# Antibody Fv substitutions at the surface of a DUF2190 family protein

The target was a DUF2190 family protein from Alphaproteobacteria.

Target sequence: MKNFIQEGRYLTVPAPYNVEAGDGLQVGQIFGVAAEAALSGDDVDIDTNGAYELDKAPSQAWGLGALVYWDDTNKYCTTTASGNLLIGAATAVVAGGAGDTLGSVRLNGSARANEAV

Starting Fv, numbered sequentially along its heavy (H:) and light (L:) chains: VH: QVQLVQSGAEVKETGESLNISCKVSGNGFLLNFFSWVRQMPGNGLEWMGRILPFIDMINYRPSFQGHVTISADKSTSTAYLQWRSLKASDTAMYYCARGQYIEEDDQMLTTGLDIWGQGTMVTVSS VL: EIVMTQSPLTLPVTPGAPASISCRSSQSVLLSEEYNLLDWYLQKPGQSPQLLIYLASKRASGVPDRFSGSGSGTDFTLKISRVEAEDVGVYYCMQNLLLIDFGQGTRLEIK

The predicted pose of the binder on its target:
Amino acid sequence: MKNFIQEGRYLTVPAPYNVEAGDGLQVGQIFGVAAEAALSGDDVDIDTNGAYELDKAPSQAWGLGALVYWDDTNKYCTTTASGNLLIGAATAVVAGGAGDTLGSVRLNGSARANEAV
Amino acid sequence: QVQLVQSGAEVKETGESLNISCKVSGNGFLLNFFSWVRQMPGNGLEWMGRILPFIDMINYRPSFQGHVTISADKSTSTAYLQWRSLKASDTAMYYCARGQYIEEDDQMLTTGLDIWGQGTMVTVSS
Amino acid sequence: EIVMTQSPLTLPVTPGAPASISCRSSQSVLLSEEYNLLDWYLQKPGQSPQLLIYLASKRASGVPDRFSGSGSGTDFTLKISRVEAEDVGVYYCMQNLLLIDFGQGTRLEIK
Repeated sequence: MKNFIQEGRYLTVPAPYNVEAGDGLQVGQIFGVAAEAALSGDDVDIDTNGAYELDKAPSQAWGLGALVYWDDTNKYCTTTASGNLLIGAATAVVAGGAGDTLGSVRLNGSARANEAV
Repeated sequence: QVQLVQSGAEVKETGESLNISCKVSGNGFLLNFFSWVRQMPGNGLEWMGRILPFIDMINYRPSFQGHVTISADKSTSTAYLQWRSLKASDTAMYYCARGQYIEEDDQMLTTGLDIWGQGTMVTVSS
Repeated sequence: EIVMTQSPLTLPVTPGAPASISCRSSQSVLLSEEYNLLDWYLQKPGQSPQLLIYLASKRASGVPDRFSGSGSGTDFTLKISRVEAEDVGVYYCMQNLLLIDFGQGTRLEIK
């Protein structure tokens, strides 16, 4: 395969806000996990693939395999589809208490989540 | 409506490979789980594994991991169950079934197996 | 893996009589203290299984209202208010919280 993506797993994007390593971030229709800390406007490498523990909407339980979306307003993952970017699926069950604010997600590896299926 | 159409019955010998298919007609291939379920003669249902084609996420029941391979072809909306080397104990009816996502209280939940294929009978002689 | 245990394993019923099938899971299948990820299926003789009940108590499309599901956590019941000849087959419960596990089945027979 010639025009291949091996380098497309990791992208360099301008940070849309201050991020720490491991934070999720969305730029347009691209979602990834910051590899390093960056200030708003600075370039940051993001991982668009793989499985990560990410911030999760509180008071929302996830079943194994639930579709996961990124809420760019609240900066967390959610199973609520409306207005949010599809980013992958849950790799473990997560409880729905107010303090259950982390979830495990396998990322979809591209901005293609919003394409016609 | 959506239908799952499975490949035809197979008669095989131990040690042979096999690939059986489950073609989805209609919508809904990418964003639903597709499970494979075994039913040995005279026995109940046994879940083997599933695939979410959208991201090629595959879950196996541990007892089947390594013995079978589950895959999907997005371009043909077809899920597959494959053996590299059949055993006599693989003689069974094999169903594919769709696990649909449903929305409850603004959450997308996985639900039960709402659409089933017609089954593929596999007979393995020793 | 969640062990799903059904009782009885065979259930002879007179036409028109009620029937009740029990399903017990080795651990809770309750998500968010709200959603019991527990299904019921019927496999009629010579046919593929069909979904009857999902989320413990919701009837699938086209399922007659004589079928009802109840229970929570680890204990679930499928009831048929008046058994008809077409209800003959094997009934399975299934959990859908941690992957998928079926019960061993309950064969409903008309006597």

All structures and effects on binding were computational predictions, not measurements.

## Round 1: H:Asp106Glu and H:Gln107Gly

Both substitutions lay in CDR-H3. H:Asp106 had hydrogen-bonded through its backbone to target Thr80 (target residues carry no prefix), while H:Gln107 had grazed Gln60, Ala61 and Thr79.

Judged against the starting design, the variant's predicted hold was firmer, and it became the template for further substitutions. H:Glu106 made a main-chain hydrogen bond with Ala61, and H:Met108 gained similar bonds with Ala61 and Gly63, plus contact with Ala66. Glycine's flexibility may have let the loop align with the target backbone, although neither substitution was tested alone.

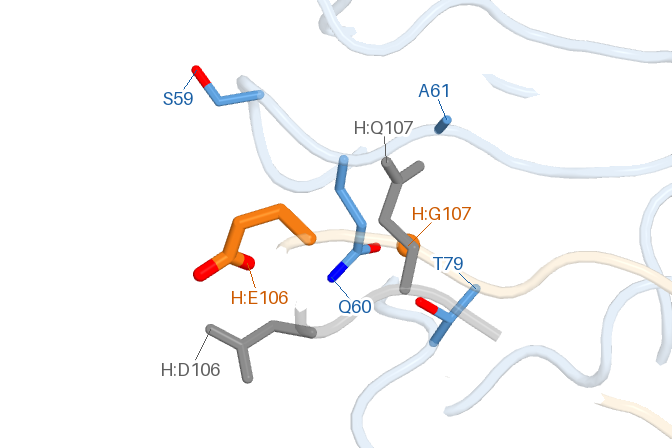
H:Asp106Glu and H:Gln107Gly near Gln60, Ala61 and Thr79, with old side chains in gray (overlaid on the new pose), new ones in orange and target residues in blue. Dashes in these pictures mark polar contacts in a single prediction; the text follows the consensus of the predictions, so the two can differ.

## Round 2: H:Gln100Glu and H:Met108Ser

In CDR-H3, H:Gln100 had made no lasting target contact. H:Met108 had rested against Ala66, Leu67 and Thr79 while pairing its backbone with Ala61 and Gly63.

Together these substitutions were predicted to disfavor binding, and the template stood. Serine kept the backbone bonds and the Thr79 contact but fell short of Ala66 and Leu67. Either the lost nonpolar packing or the new charge could have been responsible.

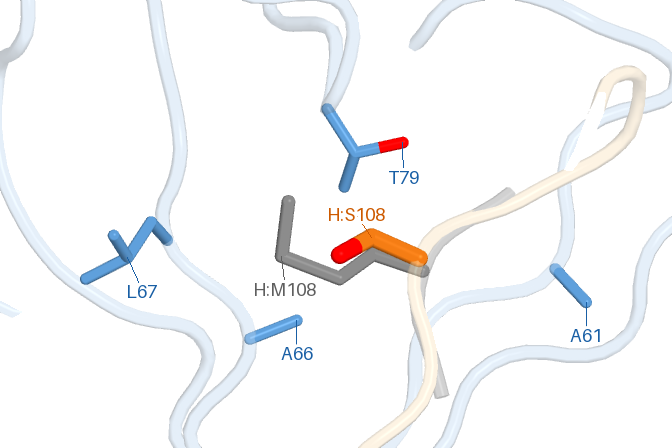
H:Met108Ser beside target Ala61, Ala66, Leu67 and Thr79.

## Round 3: H:Tyr101Pro and H:Gly107Asp

H:Tyr101, also in CDR-H3, had lain across Gly65, Ala66 and Leu67 and hydrogen-bonded to the Gly65 backbone. H:Gly107 had skimmed Gln60, Ala61 and Thr79.

For predicted binding, the pair was strongly detrimental and was dropped. Proline kept none of the tyrosine's contacts. H:Asp107 bonded to the Ala61 backbone, H:Glu106 switched from Ala61 to Thr79, and H:Met108 left Leu67. Removing the aromatic ring probably cost more than the new contacts returned.

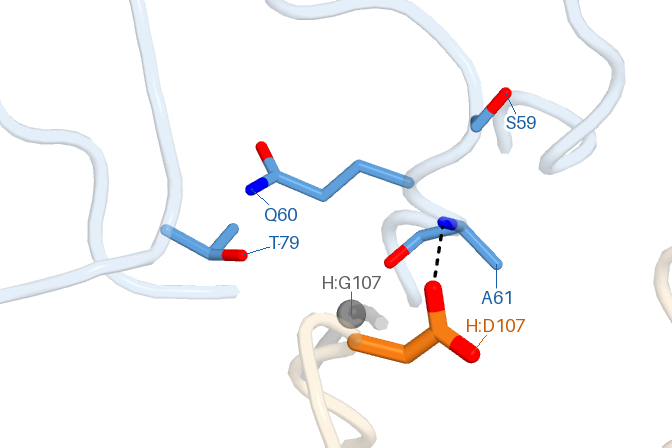
H:Gly107Asp with target Ser59, Gln60, Ala61 and Thr79.

## Round 4: H:Leu30Ala and H:Gly107Tyr

H:Leu30 in CDR-H1 had lacked a steady target partner, and H:Gly107 had only brushed Gln60, Ala61 and Thr79.

Modelled target engagement was greatly reduced relative to the template, which was retained. The variant could not be placed reliably, so its contacts offered no explanation. Tyrosine may have crowded the CDR-H3 turn, or alanine may have left CDR-H1 less well supported.

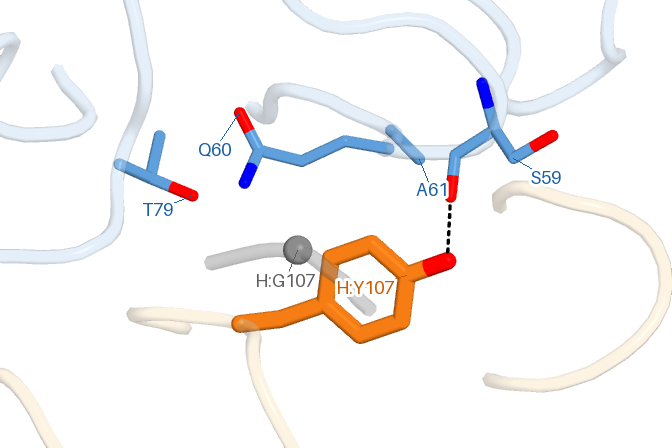
H:Gly107Tyr near target Ser59, Gln60, Ala61 and Thr79.

## Round 5: H:Gly107Asn and H:Met108Thr

These substitutions replaced the lightly touching glycine and the neighboring methionine, which had bonded to the Ala61 and Gly63 backbone and covered Ala66, Leu67 and Thr79.

The variant's computed hold was looser than the template's, and it was set aside. H:Asn107 bonded to the Ala61 backbone and H:Thr108 to that of Thr79, but the earlier main-chain pairing of binder positions 106 and 108 disappeared, as did packing with Ala66 and Leu67. The new hydrogen bonds seemed a poor exchange for that arrangement.

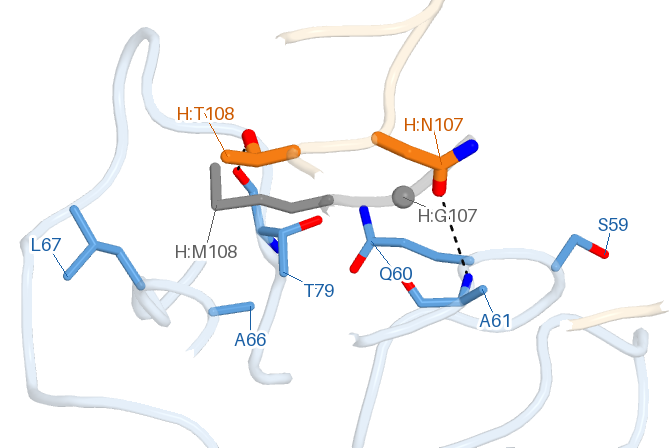
H:Gly107Asn and H:Met108Thr among target Ala61, Ala66, Leu67 and Thr79.

## Round 6: H:Leu30Gln and H:Tyr101Phe

H:Leu30 had no persistent target contact, whereas H:Tyr101 had combined packing along Gly65 to Leu67 with a bond to the Gly65 backbone.

The substitutions were predicted to disfavor binding and were not kept. Phenylalanine still met Gly65 and Ala66 but lost the hydrogen bond and Leu67, while H:Gln30 just reached Glu115. This suggested a role for the tyrosine hydroxyl, without excluding an effect in CDR-H1.

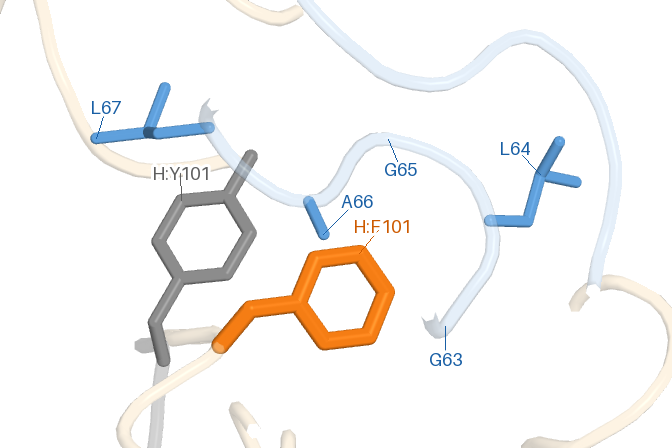
H:Tyr101Phe alongside target residues Gly63 to Leu67.

## Round 7: H:Ile55Gln and L:Leu31Val

H:Ile55 in CDR-H2 had leaned on Arg106 and Asn108, its backbone bonding to Arg106. L:Leu31 in CDR-L1 had touched Ala61 and Val93.

As far as predicted binding went, the pair was severely detrimental, and the template remained. No dependable model of the complex emerged. Making one hydrophobic side chain polar and shortening another may have weakened packing by both chains.

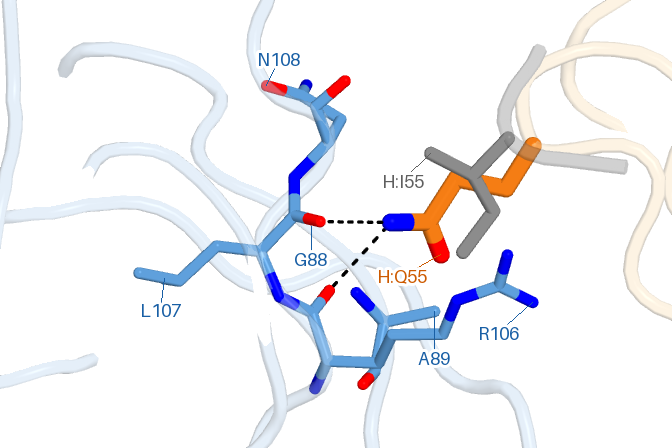
H:Ile55Gln near target Gly88, Ala89, Arg106 and Asn108.

## Round 8: H:Phe54Gly, H:Ile55Asp, H:Leu109Arg and L:Tyr35Trp

In CDR-H2, H:Phe54 had covered Leu67, Leu86, Gly88 and Asn108, with H:Ile55 against Arg106 and Asn108. H:Leu109 in CDR-H3 had grazed Gly63, and L:Tyr35 in CDR-L1 had grazed Ala61.

Computed engagement fell far below the template's, and the variant was discarded. Its position on the target was uncertain. Stripping CDR-H2 of nonpolar surface was a plausible cause, but could not be separated from the other changes.

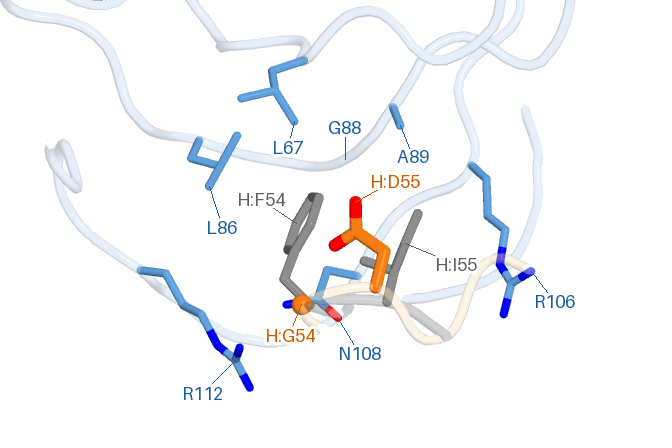
H:Phe54Gly and H:Ile55Asp with target Leu67, Leu86, Arg106 and Asn108.

## Round 9: H:Ile55Leu, H:Tyr101Pro, H:Glu106Asp and H:Met108His

H:Ile55 had contacted Arg106 and Asn108, and H:Tyr101 the stretch from Gly65 to Leu67. H:Glu106 had paired its backbone with Ala61, and H:Met108 with Ala61 and Gly63.

This combination was predicted to disfavor binding heavily, leaving the template unchanged. H:Leu55 added contacts with Gly88 and Ala89, but H:Pro101 disengaged, and H:Asp106 and H:His108 made only glancing contact. The loss of CDR-H3 anchoring probably outweighed any gain in CDR-H2.

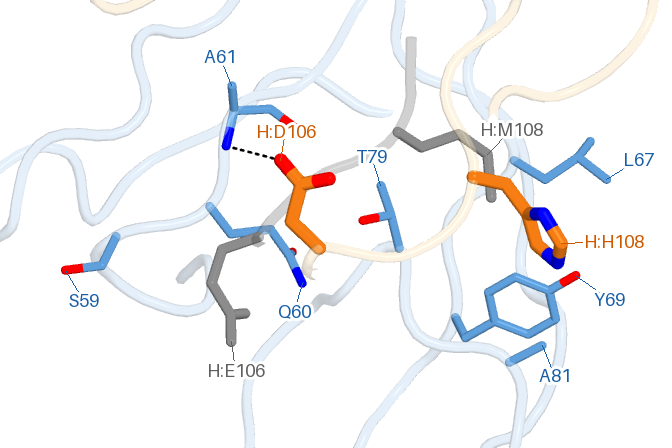
H:Glu106Asp and H:Met108His near target Gln60, Ala61, Leu67 and Thr79.

## Round 10: H:Phe33Trp, H:Ile55Leu, H:Met108Ser and H:Thr110Gly

H:Phe33 in CDR-H1 had sat on Gly65, H:Ile55 on Arg106 and Asn108, and H:Met108 on Ala66, Leu67 and Thr79. H:Thr110 in CDR-H3 had scarcely reached Leu64.

Judged against the template, the predicted hold was firmer, and all four substitutions were carried forward. H:Trp33 kept the Gly65 contact and added a hydrogen bond to its backbone, which phenylalanine's ring could not supply. H:Leu55 packed against Gly88, Ala89 and Asn108, and H:Ser108 preserved the main-chain pairing. H:Gly110 had no steady contact, while H:Tyr101 moved its hydrogen bond from Gly65 to Leu64 and left Leu67.

Serine and leucine had each appeared in an unsuccessful variant, so their value probably depended on their companions. No single substitution could be credited.

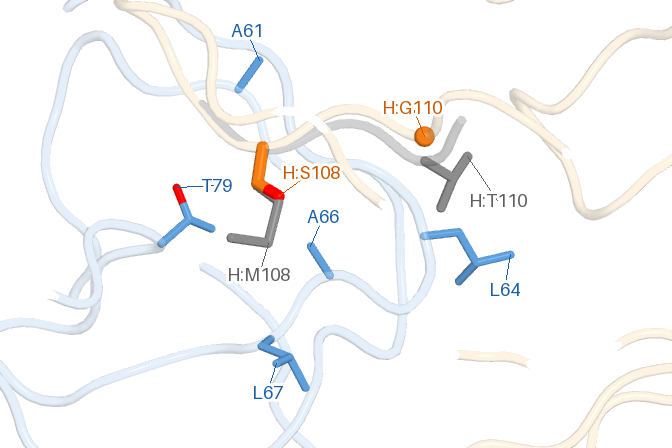
H:Met108Ser and H:Thr110Gly beside target Ala61, Leu64, Ala66, Leu67 and Thr79.

## Round 11: H:Leu52Ile and H:Phe54Asp

In the new template's CDR-H2, H:Leu52 had met Leu67, and H:Phe54 had met Leu86 and Asn108.

For modelled binding, the pair was highly detrimental and was rejected. No trustworthy arrangement of the complex was found. A carboxylate would be costly to bury beside leucines, and this result, like round 8, was consistent with a need for the phenyl ring.

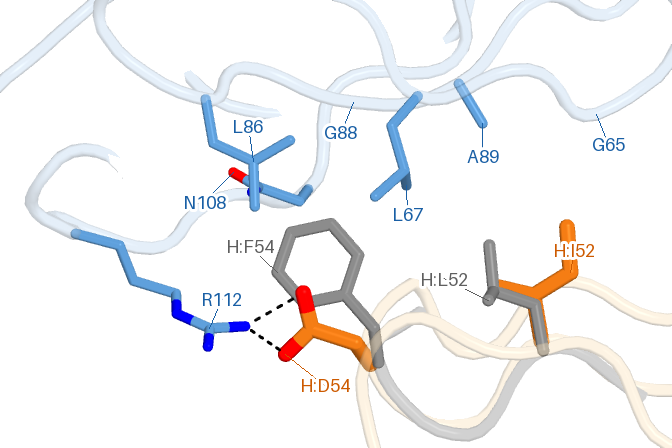
H:Leu52Ile and H:Phe54Asp near target Leu67, Leu86 and Asn108.

## Round 12: H:Glu103Gln and H:Gly107Lys

Within CDR-H3, H:Glu103 had hydrogen-bonded to the Ala81 backbone, and H:Gly107 had lightly touched Gln60, Ala61 and Thr79.

Predicted engagement dropped sharply, so the template stayed. The variant's placement was too uncertain to assign contacts. A long, charged lysine may have distorted the turn, although the glutamate's bond was also at stake.

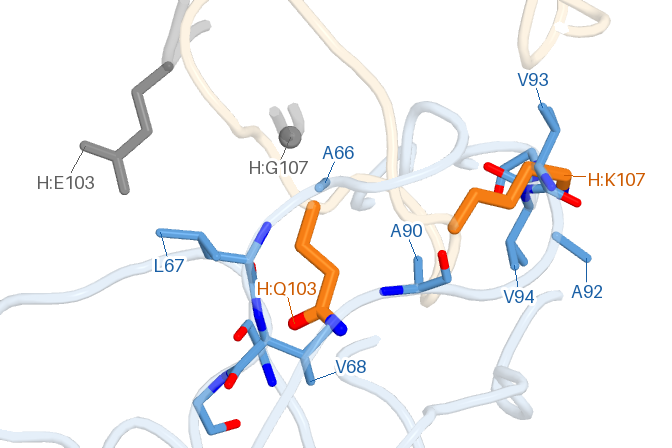
H:Glu103Gln and H:Gly107Lys, shown with target residues including Ala66, Leu67, Tyr69 and Thr78.

## Round 13: H:Arg50His and H:Gly107Ser

H:Arg50 in CDR-H2 had bonded to the Leu64 backbone, while H:Gly107 had made its faint contacts around Ala61.

Together the substitutions had a roughly neutral predicted influence on binding and were not adopted. Histidine lost the Leu64 bond, whereas serine touched Ala61 and bonded to its backbone. Gain and loss may have cancelled, or both may have been small.

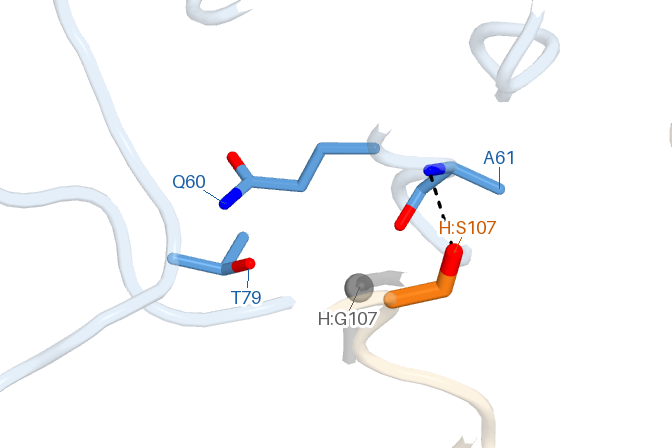
H:Gly107Ser beside target Gln60, Ala61 and Thr79.

## Round 14: H:Leu52Met, H:Gly107Ser, L:Leu31Tyr and L:Leu97Ile

H:Leu52 had rested on Leu67, and H:Gly107 had skirted Ala61. L:Leu31 had contacted Val93 and Ala95, with L:Leu97 of CDR-L3 also on Val93.

As far as computed binding went, the set was strongly detrimental and was abandoned. The complex could not be modelled with confidence. Since serine had been tolerated in round 13, suspicion fell on the reshaped leucine positions, where hydrophobicity alone may not have ensured a fit.

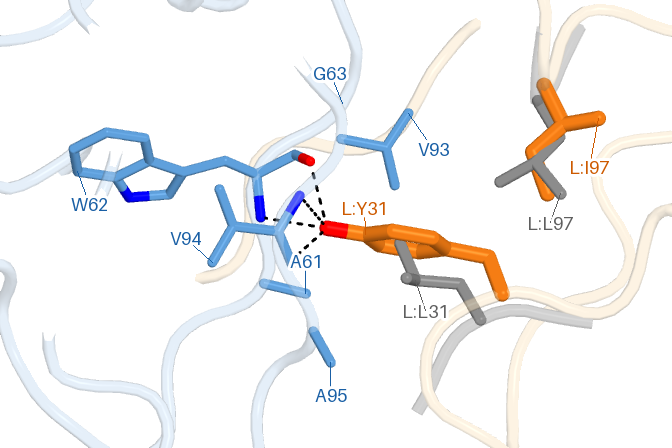
L:Leu31Tyr and L:Leu97Ile near target Ala61, Gly63, Val93 and Ala95.

## Round 15: H:Glu103Gln and H:Gly112Ile

In CDR-H3, H:Glu103 had bonded to the Ala81 backbone, and H:Gly112 had no regular target partner.

Predicted engagement improved relative to the template, and both substitutions were kept. Neither new residue touched the target steadily, so direct contacts did not explain the gain. Isoleucine may have steadied the loop's base, or removing a charge may have helped. The tolerance of H:Gln103 here pointed to lysine as the likelier problem in round 12.

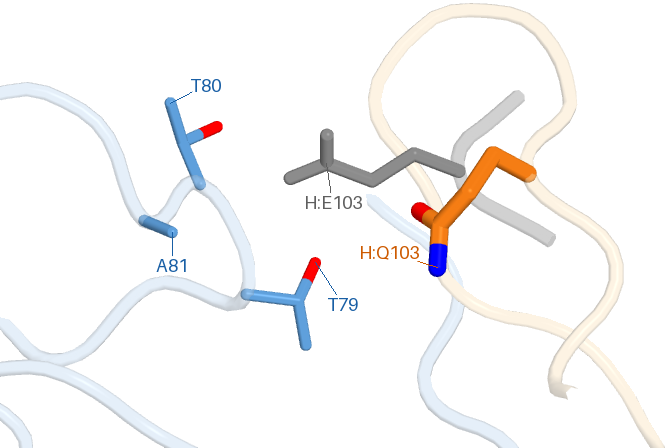
H:Glu103Gln near target Thr79, Thr80 and Ala81.

## The resulting design

The best design came from round 15 and was predicted to bind far better than the starting Fv. It carried H:Phe33Trp, H:Ile55Leu, H:Glu103Gln, H:Asp106Glu, H:Gln107Gly, H:Met108Ser, H:Thr110Gly and H:Gly112Ile.

Final sequence: VH: QVQLVQSGAEVKETGESLNISCKVSGNGFLLNWFSWVRQMPGNGLEWMGRILPFLDMINYRPSFQGHVTISADKSTSTAYLQWRSLKASDTAMYYCARGQYIQEDEGSLGTILDIWGQGTMVTVSS VL: EIVMTQSPLTLPVTPGAPASISCRSSQSVLLSEEYNLLDWYLQKPGQSPQLLIYLASKRASGVPDRFSGSGSGTDFTLKISRVEAEDVGVYYCMQNLLLIDFGQGTRLEIK

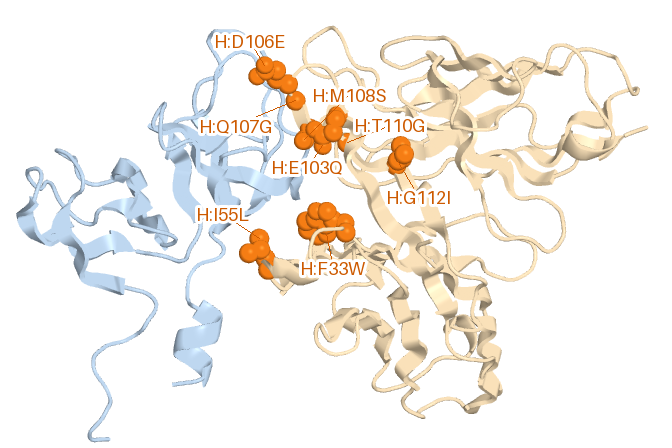
The whole final complex, with the target in pale blue, the binder in pale orange and side chains that differ from the start as orange spheres.

## What the predictions favored

The predictions favored a binder that hydrogen-bonded to the target backbone from Ala61 to Ala66 and covered the nonpolar residues nearby. Because substitutions always came in groups, preferences at individual positions remained inferences.

Aromatic side chains with hydrogen-bond donors, H:Trp33 and H:Tyr101, suited the surface around Gly65. H:Ser108 paired its main chain with Ala61 and Gly63, as methionine also had, and the preceding position did best with glycine or serine. Around this center, H:Leu31, H:Leu52 and H:Phe54 covered Leu67 and Leu86, while H:Leu55 lay against Gly88, Ala89 and Asn108. L:Leu31, L:Leu97 and L:Leu99 supplied aliphatic contacts with Ala61, Val93 and Leu64, respectively.

The changes to avoid, by these predictions, were proline or phenylalanine in place of H:Tyr101, residues larger than serine at H:Gly107, threonine or histidine at H:Ser108, reshaping of the light-chain contact leucines, and loss of hydrophobic bulk at H:Phe54 and H:Leu55.